# A nanobody against a DUF86 protein, swap by swap

An isoleucine sits on a helix of the DUF86 domain-containing protein from Ignavibacteria, and the starting nanobody gathers all its CDR loops and part of its framework around it. The structures and binding effects described here come from computation, and only experiments could confirm them.

The target sequence: MGNEDRIRILHMIDAAVEALSFIDDVDKKIFSQSRILILSVIKDIEIIGEAASKISEETKLLYSEIPWKDIVGMRNRLIHGYFDVNINLVWNTTKNNLPPLIKSLKEIITKENE

The starting nanobody: EVQLQESGGGLVQAGGSLRLSCAASGRTSSILAMGWFRQAPGKEREFVAEIRWSDGSTYYADSVKGRFTISRDNAKNTVYLQMNSLKPEDTAVYYCAALLGDSGLKLYWGQGTQVTVSS

Predicted starting complex, target first:
């Protein structure tokens, strides 16, 4: 795995951890009403998708258990123009999909450090 | 573009109070909301409170409900955070945030103010 792909994976981890931290002390009702909080989480999801879109095909094939296409596609669905976002999708993606993604990405970094 | 300046941080004993202020300057006519986040050493930044600029609606993280009150002065483009019944776990750098909606949604951050709560 090249150094650029390592940096991209580290950026994905950092953004995912931050997004989870933003909603750690709030419920879905507060999240859906807070414009700043929604935008902060969306920004982190954009970072994850952007970094994933730039991962080399070689790395994607090597770690094919990661749903690279879904991650890139998720970003594109969330960013469909000026604040045209499904808030439920953002919440569910953050709560349910980011934790297992973080685990998988950290395993890649650990393996590549061996 | 906007500049945010926090003030009011400091050292306080547990059970005490502090009042933070954040003044917005520059192109402030399109402010949609302002709020507060905090970051403790070795932790990620977390949500504290937000106030909607149009109607004054307020939103709080669970850990601060009943202890913290966010308020605003529209004429001064300033948001306040009244922090009562402070606990050591409230120790953090507190960041002001502002959401502007002129030609797109744009989020601005202050440089932060330190709050330290001693036991």

Residues are numbered sequentially along each chain, with no antibody scheme, which makes that isoleucine the target's I36. Beside it lie the polar Q33, S34 and R35, while the nanobody's framework covers a nearby patch around the target's F22 and D25. Every swap is made in the binder, and each variant is compared with the parent, meaning the best design so far.

## The rim of the site

What happens with Y59L, which replaces a CDR2 tyrosine resting against the target's Q33? Predicted affinity rises, and this variant becomes the parent. The leucine keeps Q33 and also reaches the target's I30 and S34, so a compact, branched side chain may settle here better than a flat ring. The gain comes even though the binder's E50 and R52 lose hydrogen bonds to the target's backbone.

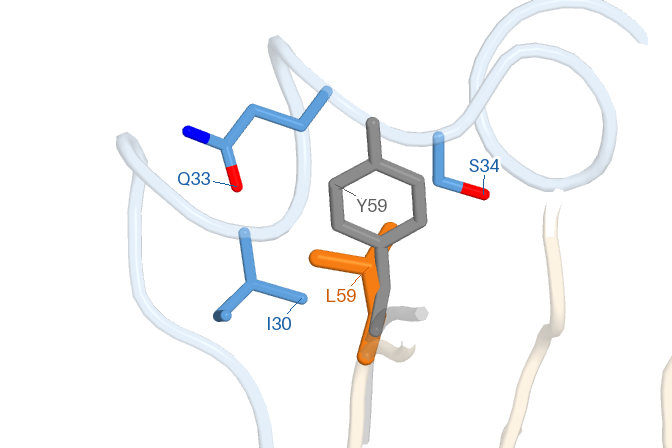
Y59L, with the old side chain in gray, the new one in orange and the target's I30, Q33 and S34 in blue. In every panel, a dashed line is a polar contact in that particular model; a bond that most other predictions lack is treated as absent in the text.

In CDR3, G104 only grazes the target's Y82, so what does G104Y do? Computed binding is about the same, and the parent stays. The tyrosine finds no lasting contact with the target, which probably explains why its bulk matters so little. Elsewhere, the binder's E44 gains a backbone hydrogen bond to the target's S21, without evident benefit.

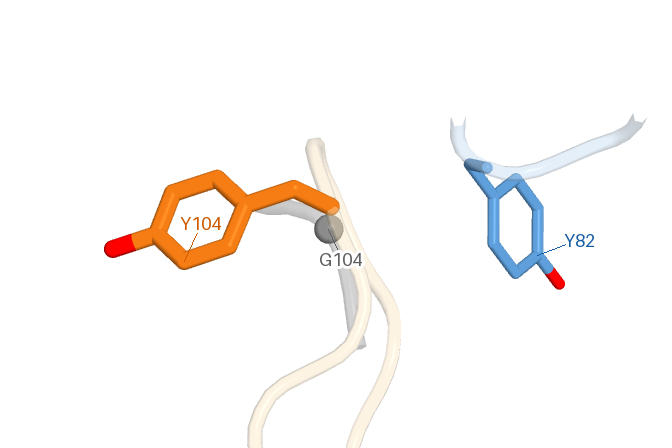
G104Y near the target's Y82.

## Around the target's S34, R35 and I36

The binder's E50, in CDR2, hydrogen-bonds to the target's S34 and lies against both S34 and I36. How does E50W fare? Predicted affinity falls sharply, and the swap is dropped. The nanobody can no longer be placed reliably on the target, so there are no new contacts to read. A plausible reason is that a large indole cannot stand in for a carboxylate at a snug polar spot.

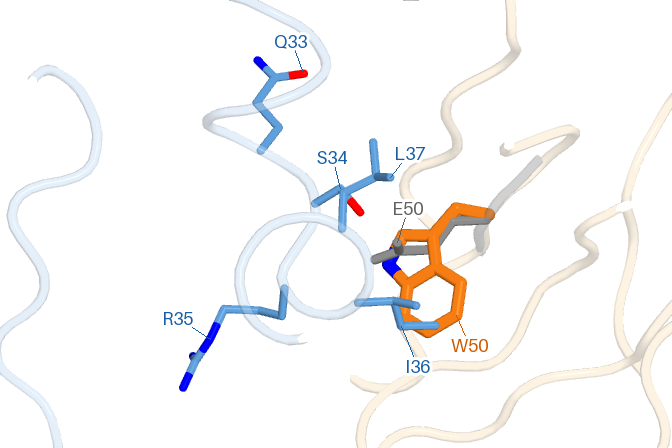
E50W laid onto the parent's pose, beside the target's Q33 through L37.

What about E50W+A97F, which pairs that swap opposite S34 with a change to a CDR3 alanine that just brushes the target's I36? Predicted affinity is far lower than the parent's, and neither swap is kept. The nanobody is modelled in a different pose, with W50 against the target's L10, H11 and D14, and F97 against its I7. These contacts lie largely outside the original site, suggesting that the enlarged binding face no longer fits there.

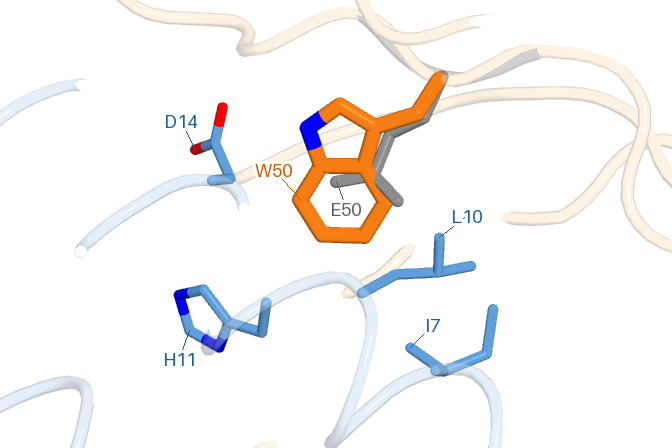
E50W in the E50W+A97F variant, with the parent laid onto that pose and the target's I7, L10, H11 and D14 drawn.

L99, in CDR3, leans on the target's R35 and L39. What comes of making it polar with L99N? Computed binding goes up, and the swap joins Y59L in the parent. Asparagine keeps both neighbors and adds a hydrogen bond to R35, probably because its amide oxygen offers the arginine a partner that leucine cannot. Other binder residues gain contacts too: L32 meets R35, E50 regains its bond to the R35 backbone, and E44 forms a backbone hydrogen bond to the target's S21.

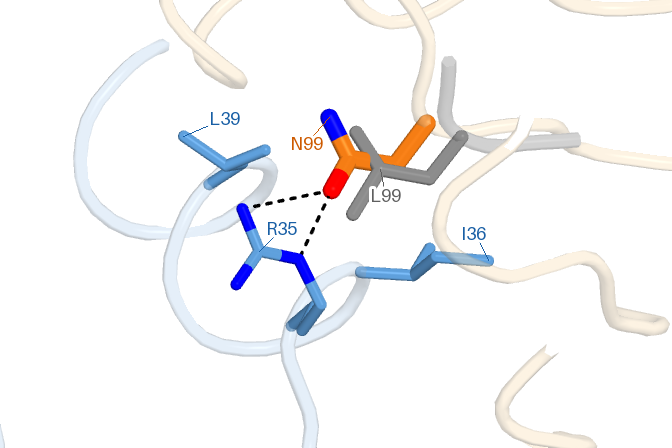
L99N with the target's R35, I36 and L39.

In this parent, E50 hydrogen-bonds to the target's S34 and to the backbone of R35 and I36. How does E50M, a flexible side chain of similar length, compare? Predicted affinity is much lower, no dependable pose emerges, and glutamate stays. Methionine is far slimmer than tryptophan, so bulk alone is an unlikely explanation at this position. The missing carboxylate is the better suspect.

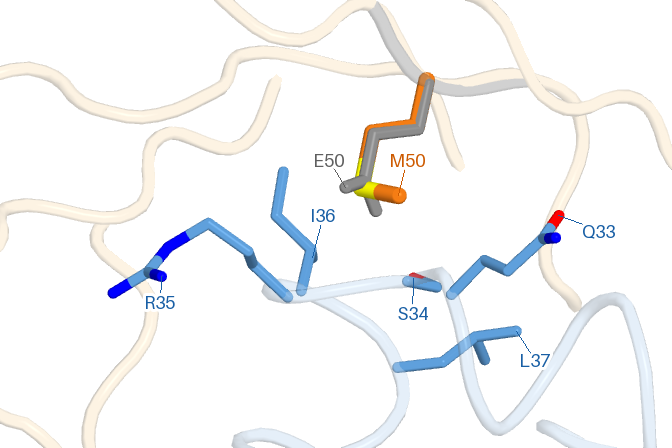
E50M placed on the parent's pose, facing the target's Q33 through L37.

E50D+S103T shortens the acid facing the target's S34 and alters a CDR3 serine that has no regular target contact. Where does that leave the design? Predicted affinity is essentially unchanged, so the parent is retained. D50 still hydrogen-bonds to S34 and touches S34 and I36, though it lacks the bonds to the target's backbone, while T103 stays out of contact. The swaps are not separated, but the pattern suggests that an acid reaching S34 matters more than those backbone bonds.

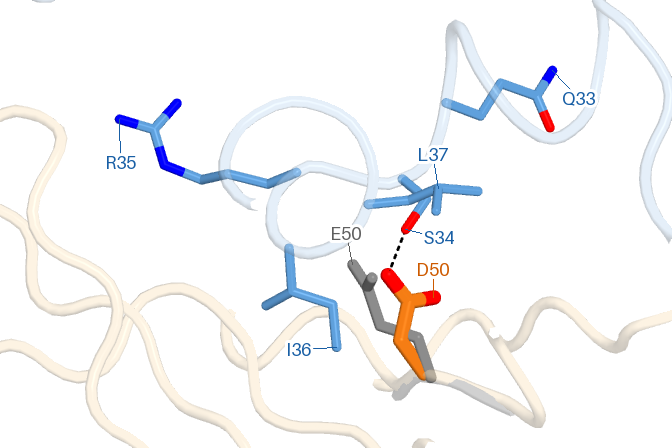
E50D alongside the target's Q33, S34, R35, I36 and L37.

What does A97F do alone, at the alanine that lightly touches the target's I36? Computed binding goes down steeply, with no convincing placement of the nanobody, and the alanine is kept. A light contact need not mean spare room. The methyl group probably occupies a space too tight for a phenyl ring.

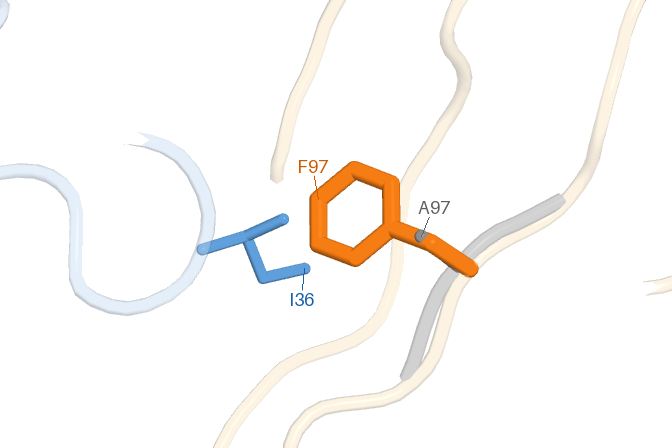
A97F overlaid on the parent's pose, next to the target's I36.

And E50L, which puts a branched hydrocarbon where glutamate bonds to the target's S34 and the adjoining backbone? There is a large fall in predicted affinity, and the variant is set aside without a trustworthy pose. Leucine could in principle nestle against the target's I36, but its side chain accepts no hydrogen bonds. Like methionine, it points to a polar requirement right beside a hydrophobic residue.

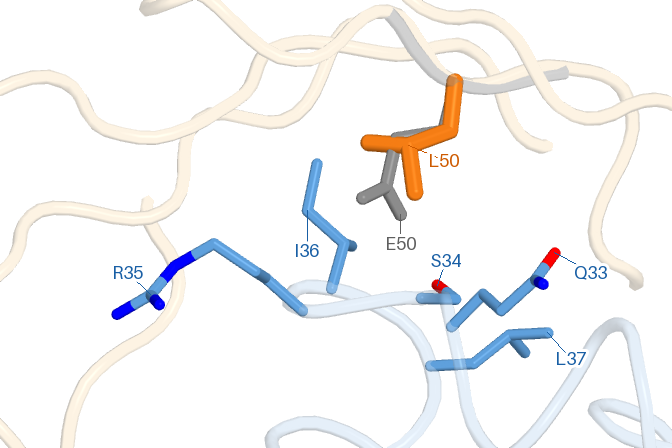
E50L on the parent's pose, with the target's Q33 through L37.

The binder's L59 sits against the target's I30, Q33 and S34. What follows when L59W enlarges it? Predicted affinity drops a long way, so leucine remains. No reliable complex is available to inspect, but tryptophan and the original tyrosine both trail leucine, which fits a surface better suited to a modest aliphatic group than to a broad ring.

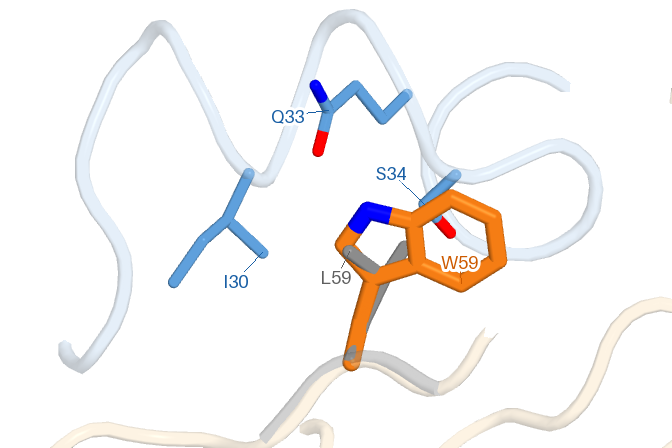
L59W laid onto the parent's pose, by the target's I30, Q33 and S34.

## CDR3 and the surface around the target's L39

How does A97F+L107M behave, changing both the alanine beside the target's I36 and a CDR3 leucine that contacts I36, L39 and S40? Predicted affinity is far lower, the pose is uncertain, and both swaps are discarded. A97F causes a large loss by itself, so this result says little about methionine at position 107.

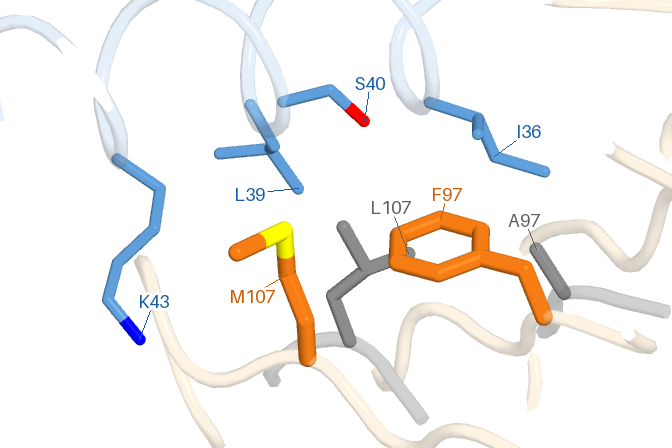
A97F+L107M with the target's I36, L39, S40 and K43.

S103 in the binder makes no consistent contact with the target. What is the effect of S103W? Computed binding goes down by a wide margin, leaving no well-defined pose, and serine stays. The parent's contacts do not explain this. Tryptophan might crowd the target or reshape CDR3, but either is a guess.

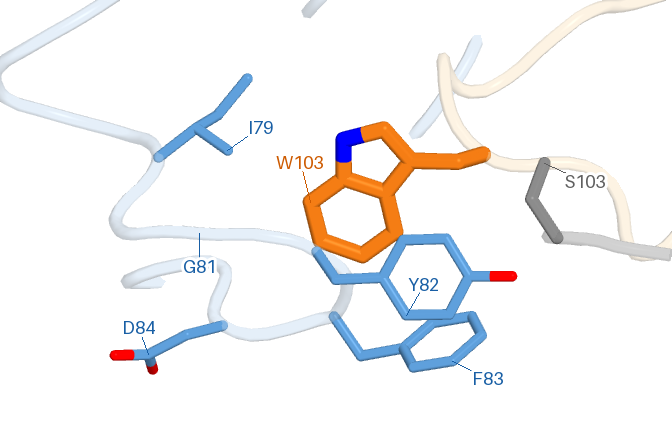
S103W set on the parent's pose, near the target's I79, G81, Y82, F83 and D84.

What does L105F change, given that this CDR3 leucine rests on the target's L39? Predicted affinity falls, though less severely, and the parent stands. Phenylalanine keeps L39 and also touches the target's I79, but in the framework E44 loses its contact with the target's E18 and its backbone hydrogen bond to S21. The ring may nudge the whole nanobody, buying a local contact at a cost elsewhere.

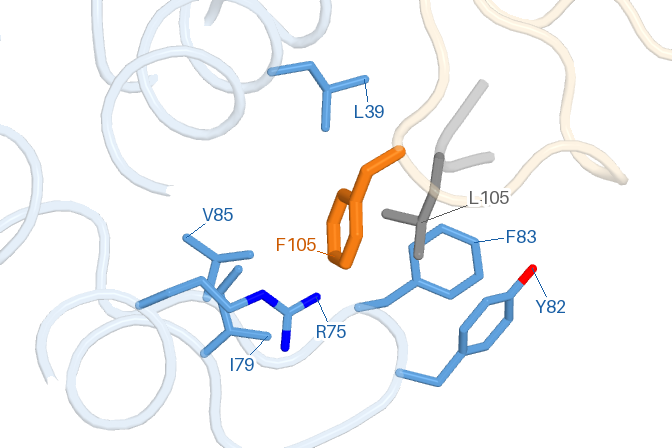
L105F among the target's L39, R75, I79, Y82, F83 and V85.

E50H+L105Y puts rings in place of the glutamate bonded to the target's S34 and the leucine on its L39. How does the pair do? Much lower predicted affinity rules it out, and no pose is credible enough to read. Neither swap is tested alone, so the blame cannot be divided. Earlier variants make both suspect, since one removes the acid at 50 and the other puts an aromatic group at 105.

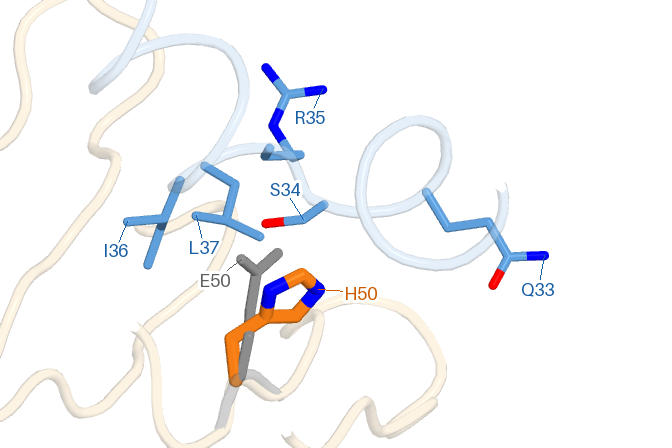
E50H overlaid on the parent's pose, opposite the target's Q33 through L37.

In CDR3, K106 has no stable target contact, while L107 lies against the target's I36, L39 and S40. What does K106T+L107N bring? Predicted affinity is higher, and both swaps pass into the parent. T106 also stays clear of the target, whereas N107 still touches I36 and hydrogen-bonds to its backbone and to S40. Meanwhile the binder's N99 loses touch with L39, and its E44 comes near the like-charged D14 of the target. An amide that can both donate and accept hydrogen bonds is a likely source of the gain, but removing the lysine could also contribute.

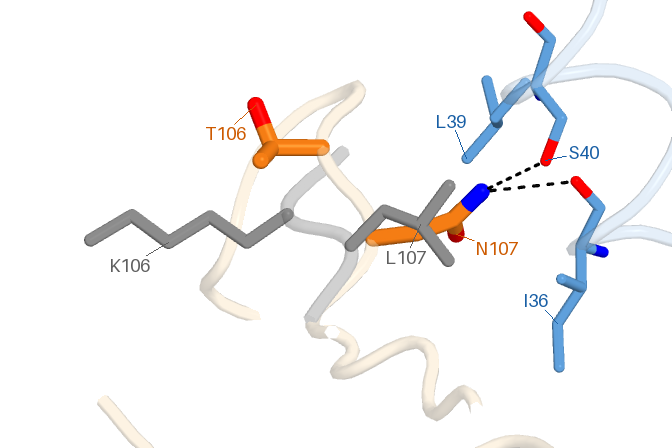
K106T+L107N with the target's I36, L39 and S40.

## The target's Q33, R35 and S40

What happens when R52K exchanges one positive residue for another in CDR2, where arginine now only skims the target's Q33? Computed binding holds about level, and the parent keeps its arginine. Lysine makes no persistent contact, suggesting that this position contributes little to the interface at this stage.

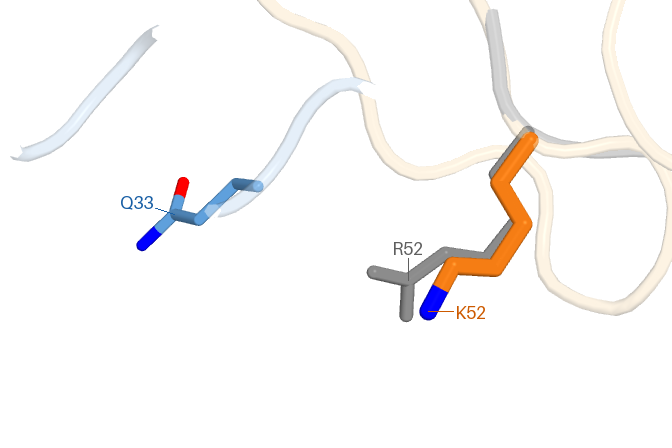
R52K near the target's Q33.

The binder's L32, in CDR1, touches the target's R35, and its N107 hydrogen-bonds to S40 and the I36 backbone. How does L32E+N107L compare? Predicted affinity hardly moves, so neither swap is carried forward. E32 forms a salt bridge with R35, while L107 contacts I36 and S40 without the hydrogen bonds. Packing shifts elsewhere too, as the binder's F37, F47 and N99 gain contacts and its A33 and A97 lose I36. The salt bridge may offset the lost bonds, though the pair cannot establish that.

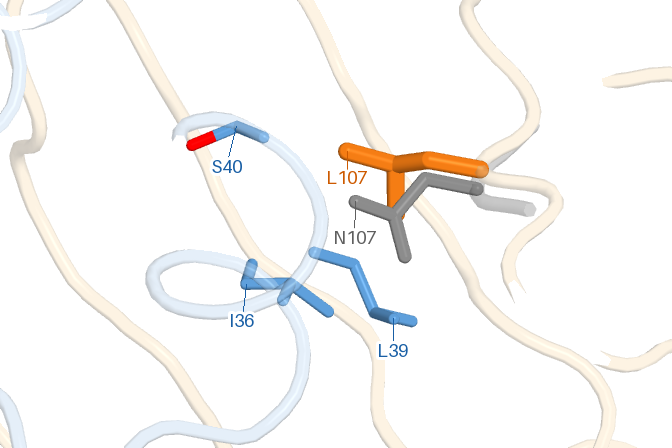
N107L beside the target's I36, L39 and S40.

## The whole interface

The best design overall is Y59L+L99N+K106T+L107N. Its predicted affinity is far higher than the starting nanobody's, and its interface is modelled with confidence.

Its sequence: EVQLQESGGGLVQAGGSLRLSCAASGRTSSILAMGWFRQAPGKEREFVAEIRWSDGSTLYADSVKGRFTISRDNAKNTVYLQMNSLKPEDTAVYYCAANLGDSGLTNYWGQGTQVTVSS

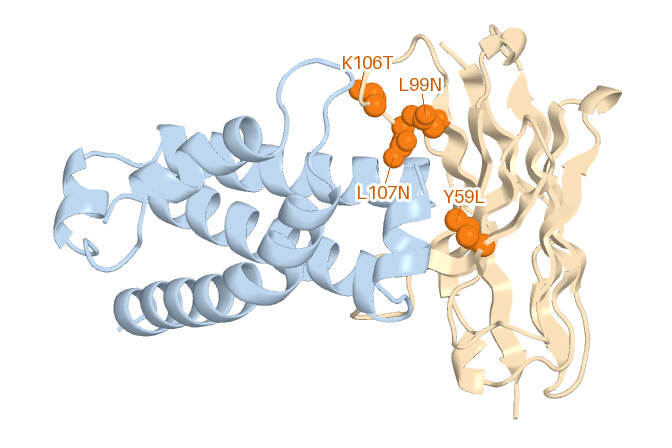
The final complex, with the target in pale blue, the binder in pale orange and the side chains that differ from the start as orange spheres.

The predictions favor a binder that encloses the target's I36 while supplying hydrogen bonds to the polar groups around it. That means an acid at binder position 50 for the target's S34, with glutamate retained and aspartate apparently tolerated. It also means asparagine at 99 for R35 and, less certainly, asparagine at 107 for S40 and the I36 backbone. Among the residues tried, alanine suits position 97, and leucine suits 59 and 105.

The framework carries the rest, although no swap tests it. The binder's F37 and F47 cover the hydrophobic patch formed by the target's F22, V26 and L37. Its R45 pairs with the target's E18, and its D62 and S63 hydrogen-bond to D25.

The predictions argue against removing the acid at 50 and against aromatic bulk at 59, 97, 103 or 105. They favor compact side chains on this surface, with polar ones placed where the target offers a hydrogen-bonding partner.